# Mutations in a minibinder against GlcG protein

The target is GlcG protein from Gammaproteobacteria.

Target sequence: MTIVIVDDGGHPLALERLDGCAPSAAYIATEKARTSALGRRESKGYEDMVNGGRFAFLSAPLLTSLEGGVPIVHDGQVIGAIGVSGVKAEQDAQVAKAGAQCLK

Starting sequence of the 74-residue minibinder: SERRERYAELLRDIIRRAREVGGGSRRAVRLALRAILVIILIYAFANTGEPPGFEDRIEDRIERLERRLEELEQ

Structure prediction before any mutation:
Amino acid sequence: MTIVIVDDGGHPLALERLDGCAPSAAYIATEKARTSALGRRESKGYEDMVNGGRFAFLSAPLLTSLEGGVPIVHDGQVIGAIGVSGVKAEQDAQVAKAGAQCLK
Amino acid sequence: SERRERYAELLRDIIRRAREVGGGSRRAVRLALRAILVIILIYAFANTGEPPGFEDRIEDRIERLERRLEELEQ
Repeated sequence: MTIVIVDDGGHPLALERLDGCAPSAAYIATEKARTSALGRRESKGYEDMVNGGRFAFLSAPLLTSLEGGVPIVHDGQVIGAIGVSGVKAEQDAQVAKAGAQCLK
Repeated sequence: SERRERYAELLRDIIRRAREVGGGSRRAVRLALRAILVIILIYAFANTGEPPGFEDRIEDRIERLERRLEELEQ
């Protein structure tokens, strides 16, 4: 898997690519993290919109509608986000949520 | 593992201290975010097995985070 942390503007602060991770996962994890930071929400919300038939949302810039991005919230404000890719989307999201909960 | 729990506690301490430095500090926020990444790595490898040199890399990251935190606390 690849794990990406971004700031509140979606800019990468760190990326860790684990051995055996597909090259695409590094790009996708980055997109998931940026999407969650810019949208101030889990990226799954956008995936649900598209899967529910709101296809026009695919034209939204800088937002990638794939589950696996989770915002990091401190004192009611999004200070950054985590993006995870390279395994199943539910597992990617579980890893990202575990990291975000380190701040409570 | 006992060692894994110790690393996680050190990292949570770094995060708590970074929050105390000054709530709006971009450097403190970035430090906390980097510490969260290391915690995620520890738990990710707990499920898939640790590669050679993993513990040394984690210890190096914790040491660097601690040094940066001490600079911010001055």

All structures and binding effects described here are computational predictions, not measurements.

## Contacts with the target's strands

The first mutant carries p.Arg19Leu, in helix 1 of the binder, where Arg19 lies against target His74 and forms a hydrogen bond to it. This variant is predicted to be a far stronger binder than the starting design. Leu19 still rests on His74, without the hydrogen bond, which suggests that a compact nonpolar side chain suits this histidine better than a long, charged one. The mutant becomes the working design, on which further mutations are made.

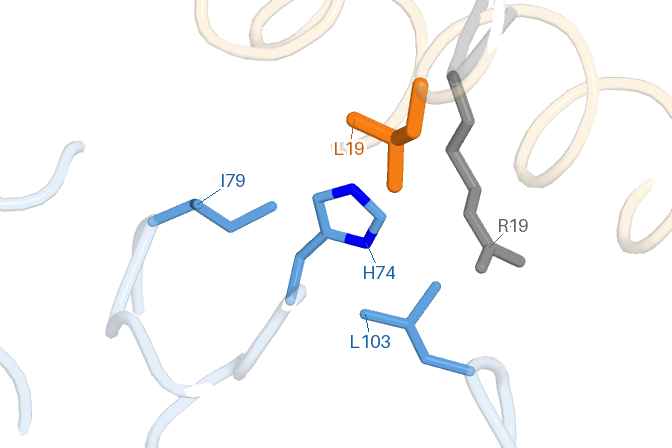
The p.Arg19Leu site with target His74, Ile79 and Leu103, showing the old side chain in gray, the new one in orange and target residues in blue. Each close-up shows one of several predicted models, with close polar atoms joined by dashes; a bond that most other predictions lack is treated as absent in the text.

In binder helix 2, p.Leu33Ile alters a leucine that touches Ile5, Leu13 and Ile72 on the target's strands. Introducing it lowers the predicted affinity, and Leu33 stays. Ile33 reaches target Ile5 and Leu13 but not Ile72. Elsewhere, binder Ala44 meets target Met1, and binder Leu37 parts from target Glu16. Both isomers are hydrophobic, so shape is the likely cause: isoleucine branches closer to the backbone and fills the site differently.

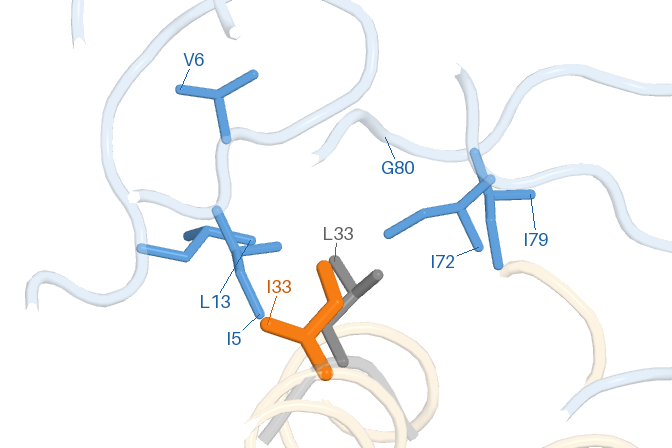
The p.Leu33Ile site among target Ile5, Leu13, Ile72 and Ile79.

The mutation p.Leu33Gln places a polar amide at the same position, where leucine meets target Ile5, Leu13 and Ile72. With it, the binder is expected to hold the target far less firmly, and the working design is unchanged. The mutant cannot be placed reliably on the target, so its contacts are unknown. A plausible explanation is the cost of burying an amide among side chains that offer it no hydrogen bonds.

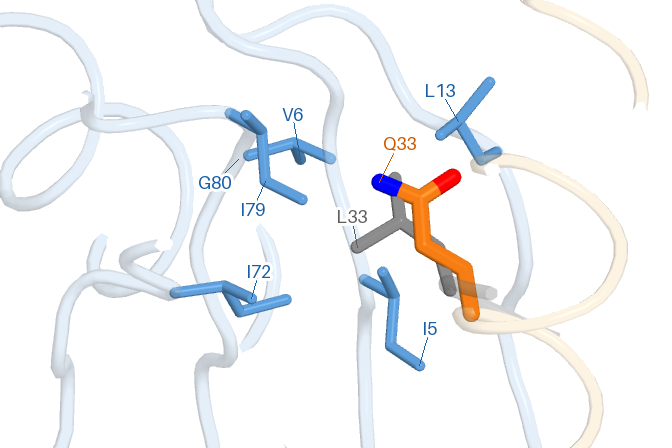
Close-up of p.Leu33Gln with target Ile5, Leu13, Ile72 and Ile79.

One helical turn along, p.Leu37Lys replaces a binder leucine in contact with target Ile3, Ile5 and Glu16. Computed binding is worse than that of the working design, so Leu37 remains. Lys37 forms a salt bridge with target Glu16 and touches Ile5 and Ala14, but loses Ile3. The charge pair apparently does not repay the cost of bringing a charged group onto a largely nonpolar surface.

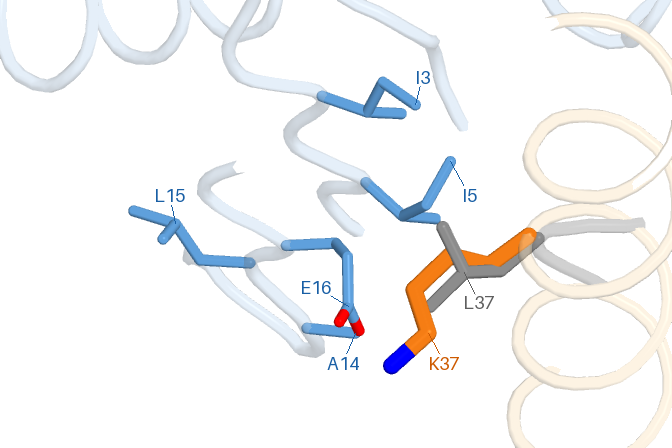
The p.Leu37Lys site beside target Ile3, Ile5, Ala14 and Glu16.

## The C-terminal part of binder helix 2

The mutation p.Asn47Met changes a binder asparagine that has no consistent contact with the target. This variant is kept, as it is predicted to bind better than the working design. Met47 lies against Gln91 and Val95 on a target helix, and binder Ala44 gains a contact with target Met1. Methionine is less polar than asparagine and generally more favorable in a helix, and either property could contribute.

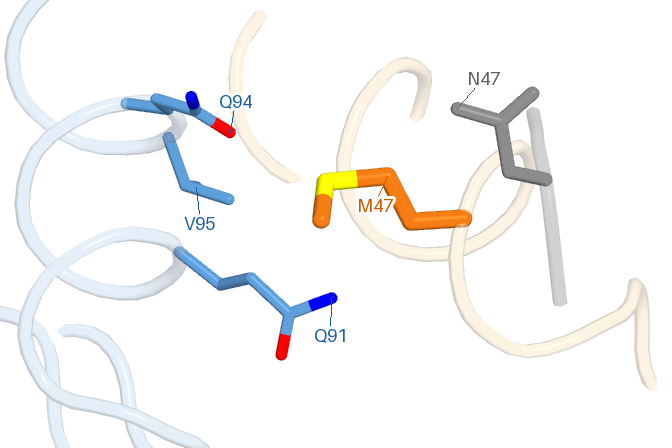
The p.Asn47Met site facing target Gln91, Gln94 and Val95.

Binder Leu41 rests against target Glu16, and p.Leu41Glu gives this position an acidic side chain. The variant is modelled as a much weaker binder than the working design and is discarded. Glu41 still touches target Glu16, which brings negative charges close together. Repulsion probably accounts for much of the loss, perhaps compounded by removal of the leucine's nonpolar surface.

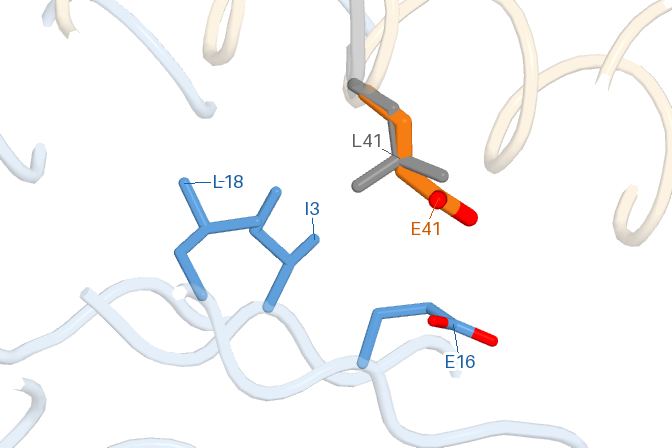
Close-up of p.Leu41Glu with target Ile3, Glu16 and Leu18.

The mutation p.Met47Leu exchanges the binder methionine that touches target Gln91 and Val95 for a shorter, branched residue. Introducing it leaves the predicted affinity about the same, and Met47 is retained. Leu47 only grazes target Val95. The advantage of methionine over asparagine may therefore owe less to its particular contacts than to the nonpolar, helix-favoring character it shares with leucine.

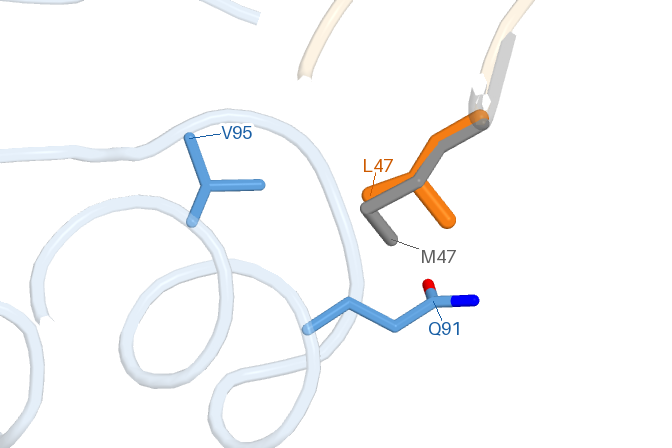
The p.Met47Leu site with target Gln91 and Val95.

In p.Phe45His, the affected binder residue is a phenylalanine that leans on Leu18 in a target loop. With this mutation, the binder is expected to hold the target about as firmly as before, and Phe45 stays. His45 preserves the contact with target Leu18, suggesting that a smaller, more polar ring is adequate here.

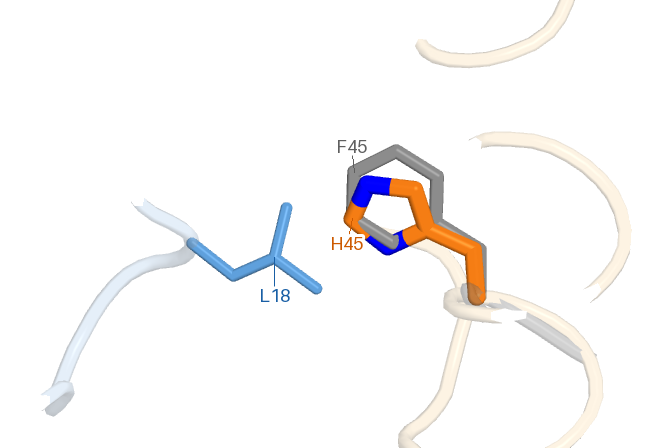
The p.Phe45His site next to target Leu18.

The mutation p.Ile40Ala trims to a methyl group a binder side chain that contacts target Ile3, Ile82 and Gly99, where strands and helix meet. Predicted binding is far better than that of the working design, and the mutation is carried forward. Ala40 touches only target Ile3. Binder Arg12 and Arg16 now reach target Leu103, while binder Ile36 gives up target Leu103 and gains target Ile5. These shifts suggest that isoleucine is too bulky here and that alanine lets the binder settle into a better overall fit.

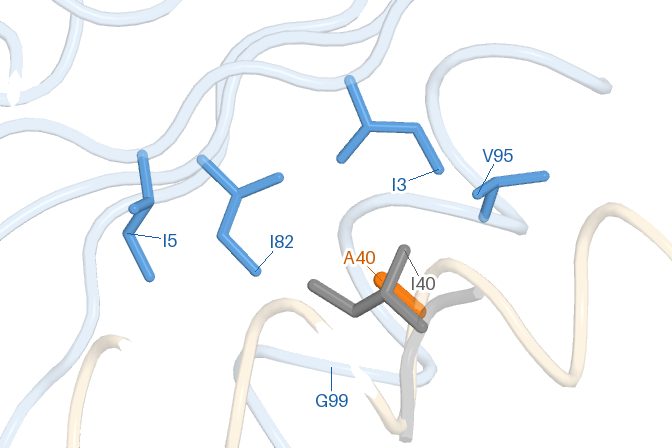
The p.Ile40Ala site among target Ile3, Ile5, Ile82, Val95 and Gly99.

## The target's C-terminal segment and neighboring strands

In binder helix 1, p.Arg16Phe substitutes an aromatic ring for an arginine that now lies against target Leu103. The variant brings neither gain nor loss in predicted binding and is not adopted. Phe16 makes no persistent contact with the target, so the arginine's contact probably contributes little.

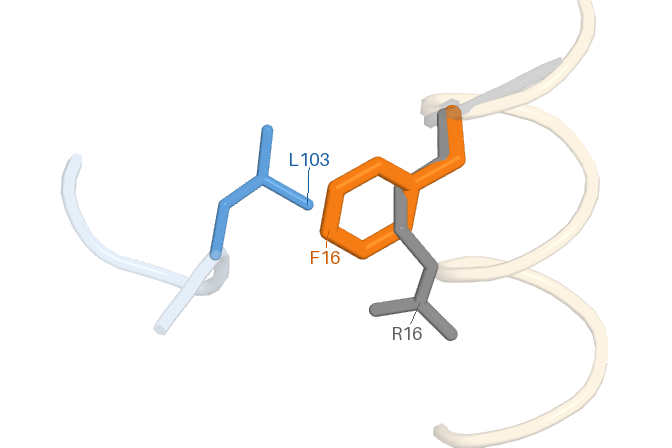
Close-up of p.Arg16Phe with target Leu103.

The mutation p.Tyr43Ala removes a ring from binder helix 2 that covers Gln94, Val95 and Ala98 of the target helix. In computed binding, this variant is essentially no different from the working design, which keeps Tyr43. Ala43 makes only glancing contact with target Val95 and Ala98, while binder Met47 picks up target Gln94. Either that adjustment compensates, or the tyrosine adds less than its size would suggest.

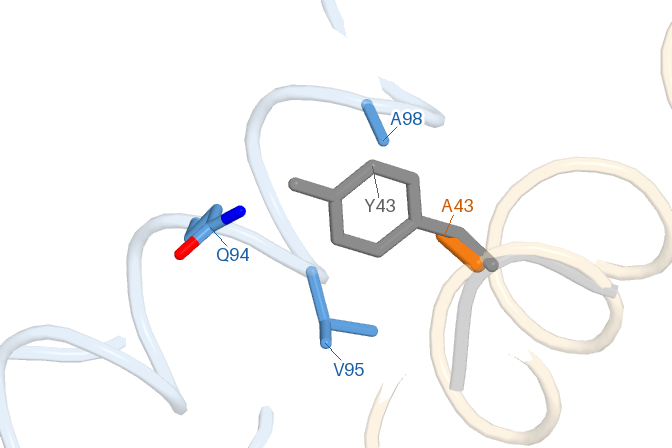
The p.Tyr43Ala site facing target Gln94, Val95 and Ala98.

Binder Arg34 donates a hydrogen bond to the backbone of target Leu13, and p.Arg34Ile makes this side chain nonpolar. Introducing the mutation roughly maintains the predicted affinity, and Arg34 remains in place. Ile34 rests against target Leu13 instead of bonding to it. The hydrogen bond thus appears to be either dispensable or replaceable by nonpolar contact.

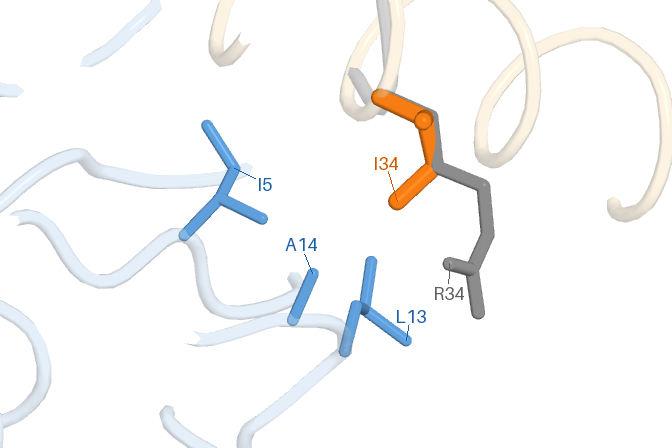
The p.Arg34Ile site beside target Ile5, Leu13 and Ala14.

The mutation p.Ala40His installs an imidazole ring where the binder's alanine touches target Ile3. With it, the binder is predicted to hold the target much less firmly, so Ala40 is retained. His40 contacts target Ile3, Ile82, Val95, Ala96 and Gly99, with hydrogen bonds to the backbone of Val95, Ala96 and Gly99. Binder Ile36 gains target Cys102 and Leu103, but binder Arg12 and Arg16 lose Leu103, and binder Tyr43 loses target Gln94. As with isoleucine, a larger residue makes more local contact yet seems to disturb the seating of the binder. Burying a polar ring may add to the penalty.

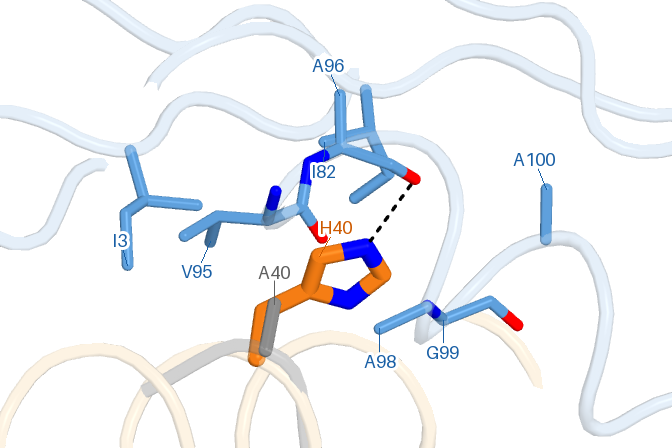
The p.Ala40His site among target Ile3, Ile82, Val95, Ala96 and Gly99.

## The target strand bearing Leu13 and Glu16

The mutation p.Arg34Lys conserves the charge of the binder arginine that hydrogen-bonds to the backbone of target Leu13. Modelled binding is on par with that of the working design, which is left as it is. Lys34 merely brushes target Leu13. Since it supplies neither the hydrogen bond nor the fuller contact of isoleucine, neither interaction seems essential.

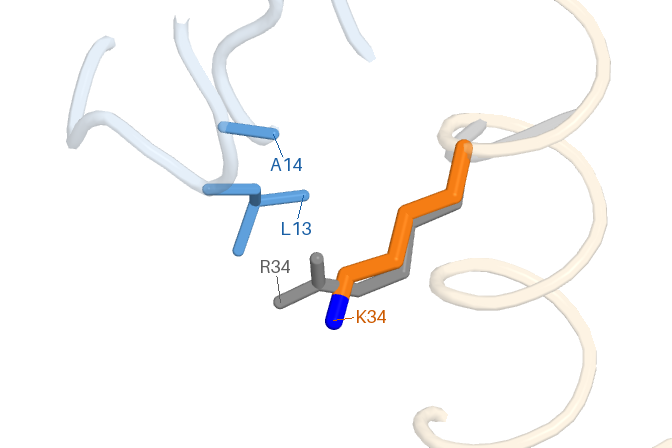
Close-up of p.Arg34Lys with target Leu13 and Ala14.

In the current working design, binder Leu33 sits among target Ile5, Leu13, Ile72, Ile79 and Gly80, and p.Leu33Thr makes it smaller and more polar. This variant is dropped, as it is predicted to bind worse. Thr33 retains only target Ile5 and Leu13. Binder Val29 loses target Ile79, and binder Arg12 and Arg16 lose target Leu103, although binder Leu19 gains Leu103 and binder Ile15 and Ile36 gain target Cys102. Like isoleucine, threonine branches near the backbone and misses target Ile72, supporting the inference that this site needs leucine's shape as well as its hydrophobicity.

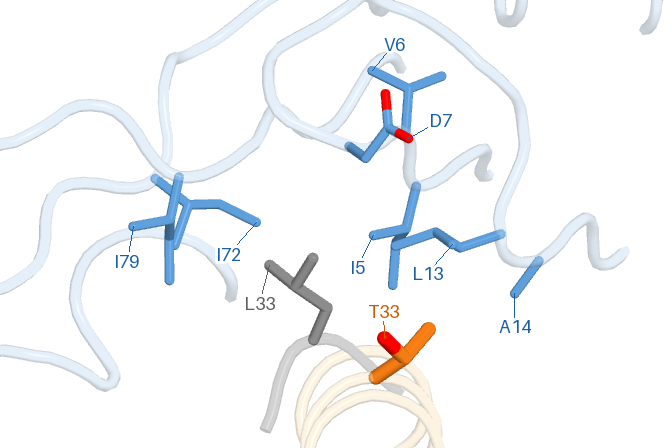
The p.Leu33Thr site among target Ile5, Leu13, Ile72 and Ile79.

In binder helix 3, p.Arg57Tyr replaces an arginine that forms a salt bridge with target Glu16. The variant is predicted to bind much like the working design and is not carried forward. Tyr57 forms a hydrogen bond to the same glutamate. That bond, together with the salt bridge from binder Arg61, may be enough to satisfy the target's carboxylate.

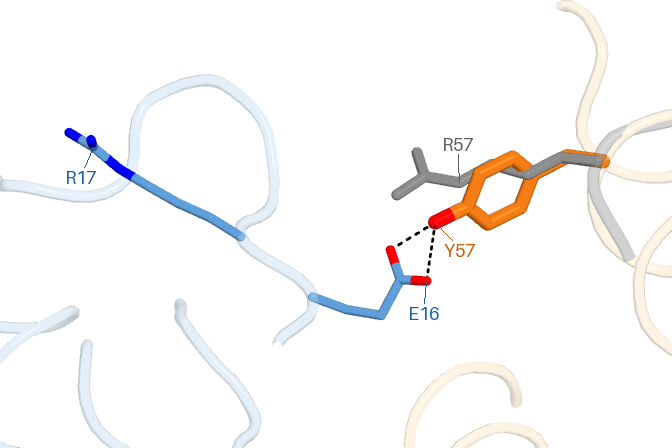
The p.Arg57Tyr site with target Glu16 and Arg17.

## The interface as a whole

The best design in the series combines p.Arg19Leu, p.Ile40Ala and p.Asn47Met. It is predicted to bind far better than the starting design, and its interface is modelled with confidence.

Final sequence: SERRERYAELLRDIIRRALEVGGGSRRAVRLALRAILVIALIYAFAMTGEPPGFEDRIEDRIERLERRLEELEQ

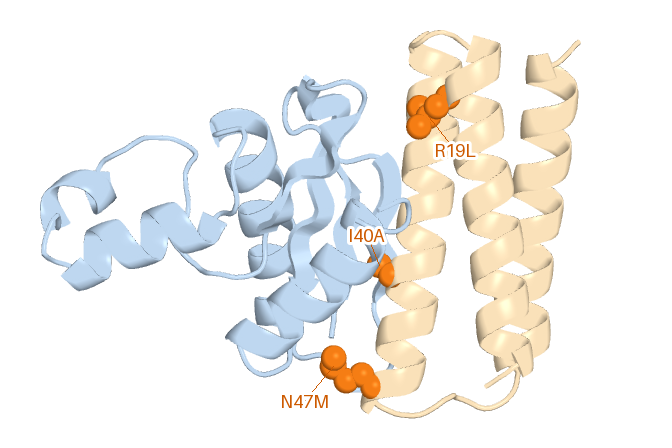
The whole final complex, with the target in pale blue, the binder in pale orange and the side chains that differ from the start as orange spheres.

The predictions favor a binder whose helix 2 presents a nonpolar face of the right shape to the target's strands and adjacent helix. Binder position 33 does best with leucine, which spans target Ile5, Leu13 and Ile72. Leucine is also preferred to the charged residues tried at binder positions 37 and 41, near target Ile3 and Glu16, and at position 19, against target His74. Binder position 40 favors a small side chain, alanine, and position 47 a nonpolar, helix-forming one such as methionine or leucine. Binder positions 16, 34, 43, 45 and 57 each tolerate the individual substitutions tried, without clear benefit.

The predictions disfavor polar or beta-branched residues at binder position 33, lysine at 37, bulk at 40 and a negative charge at 41 beside target Glu16. On this target they appear to reward overall fit, and an added salt bridge or hydrogen bond does not by itself improve predicted binding.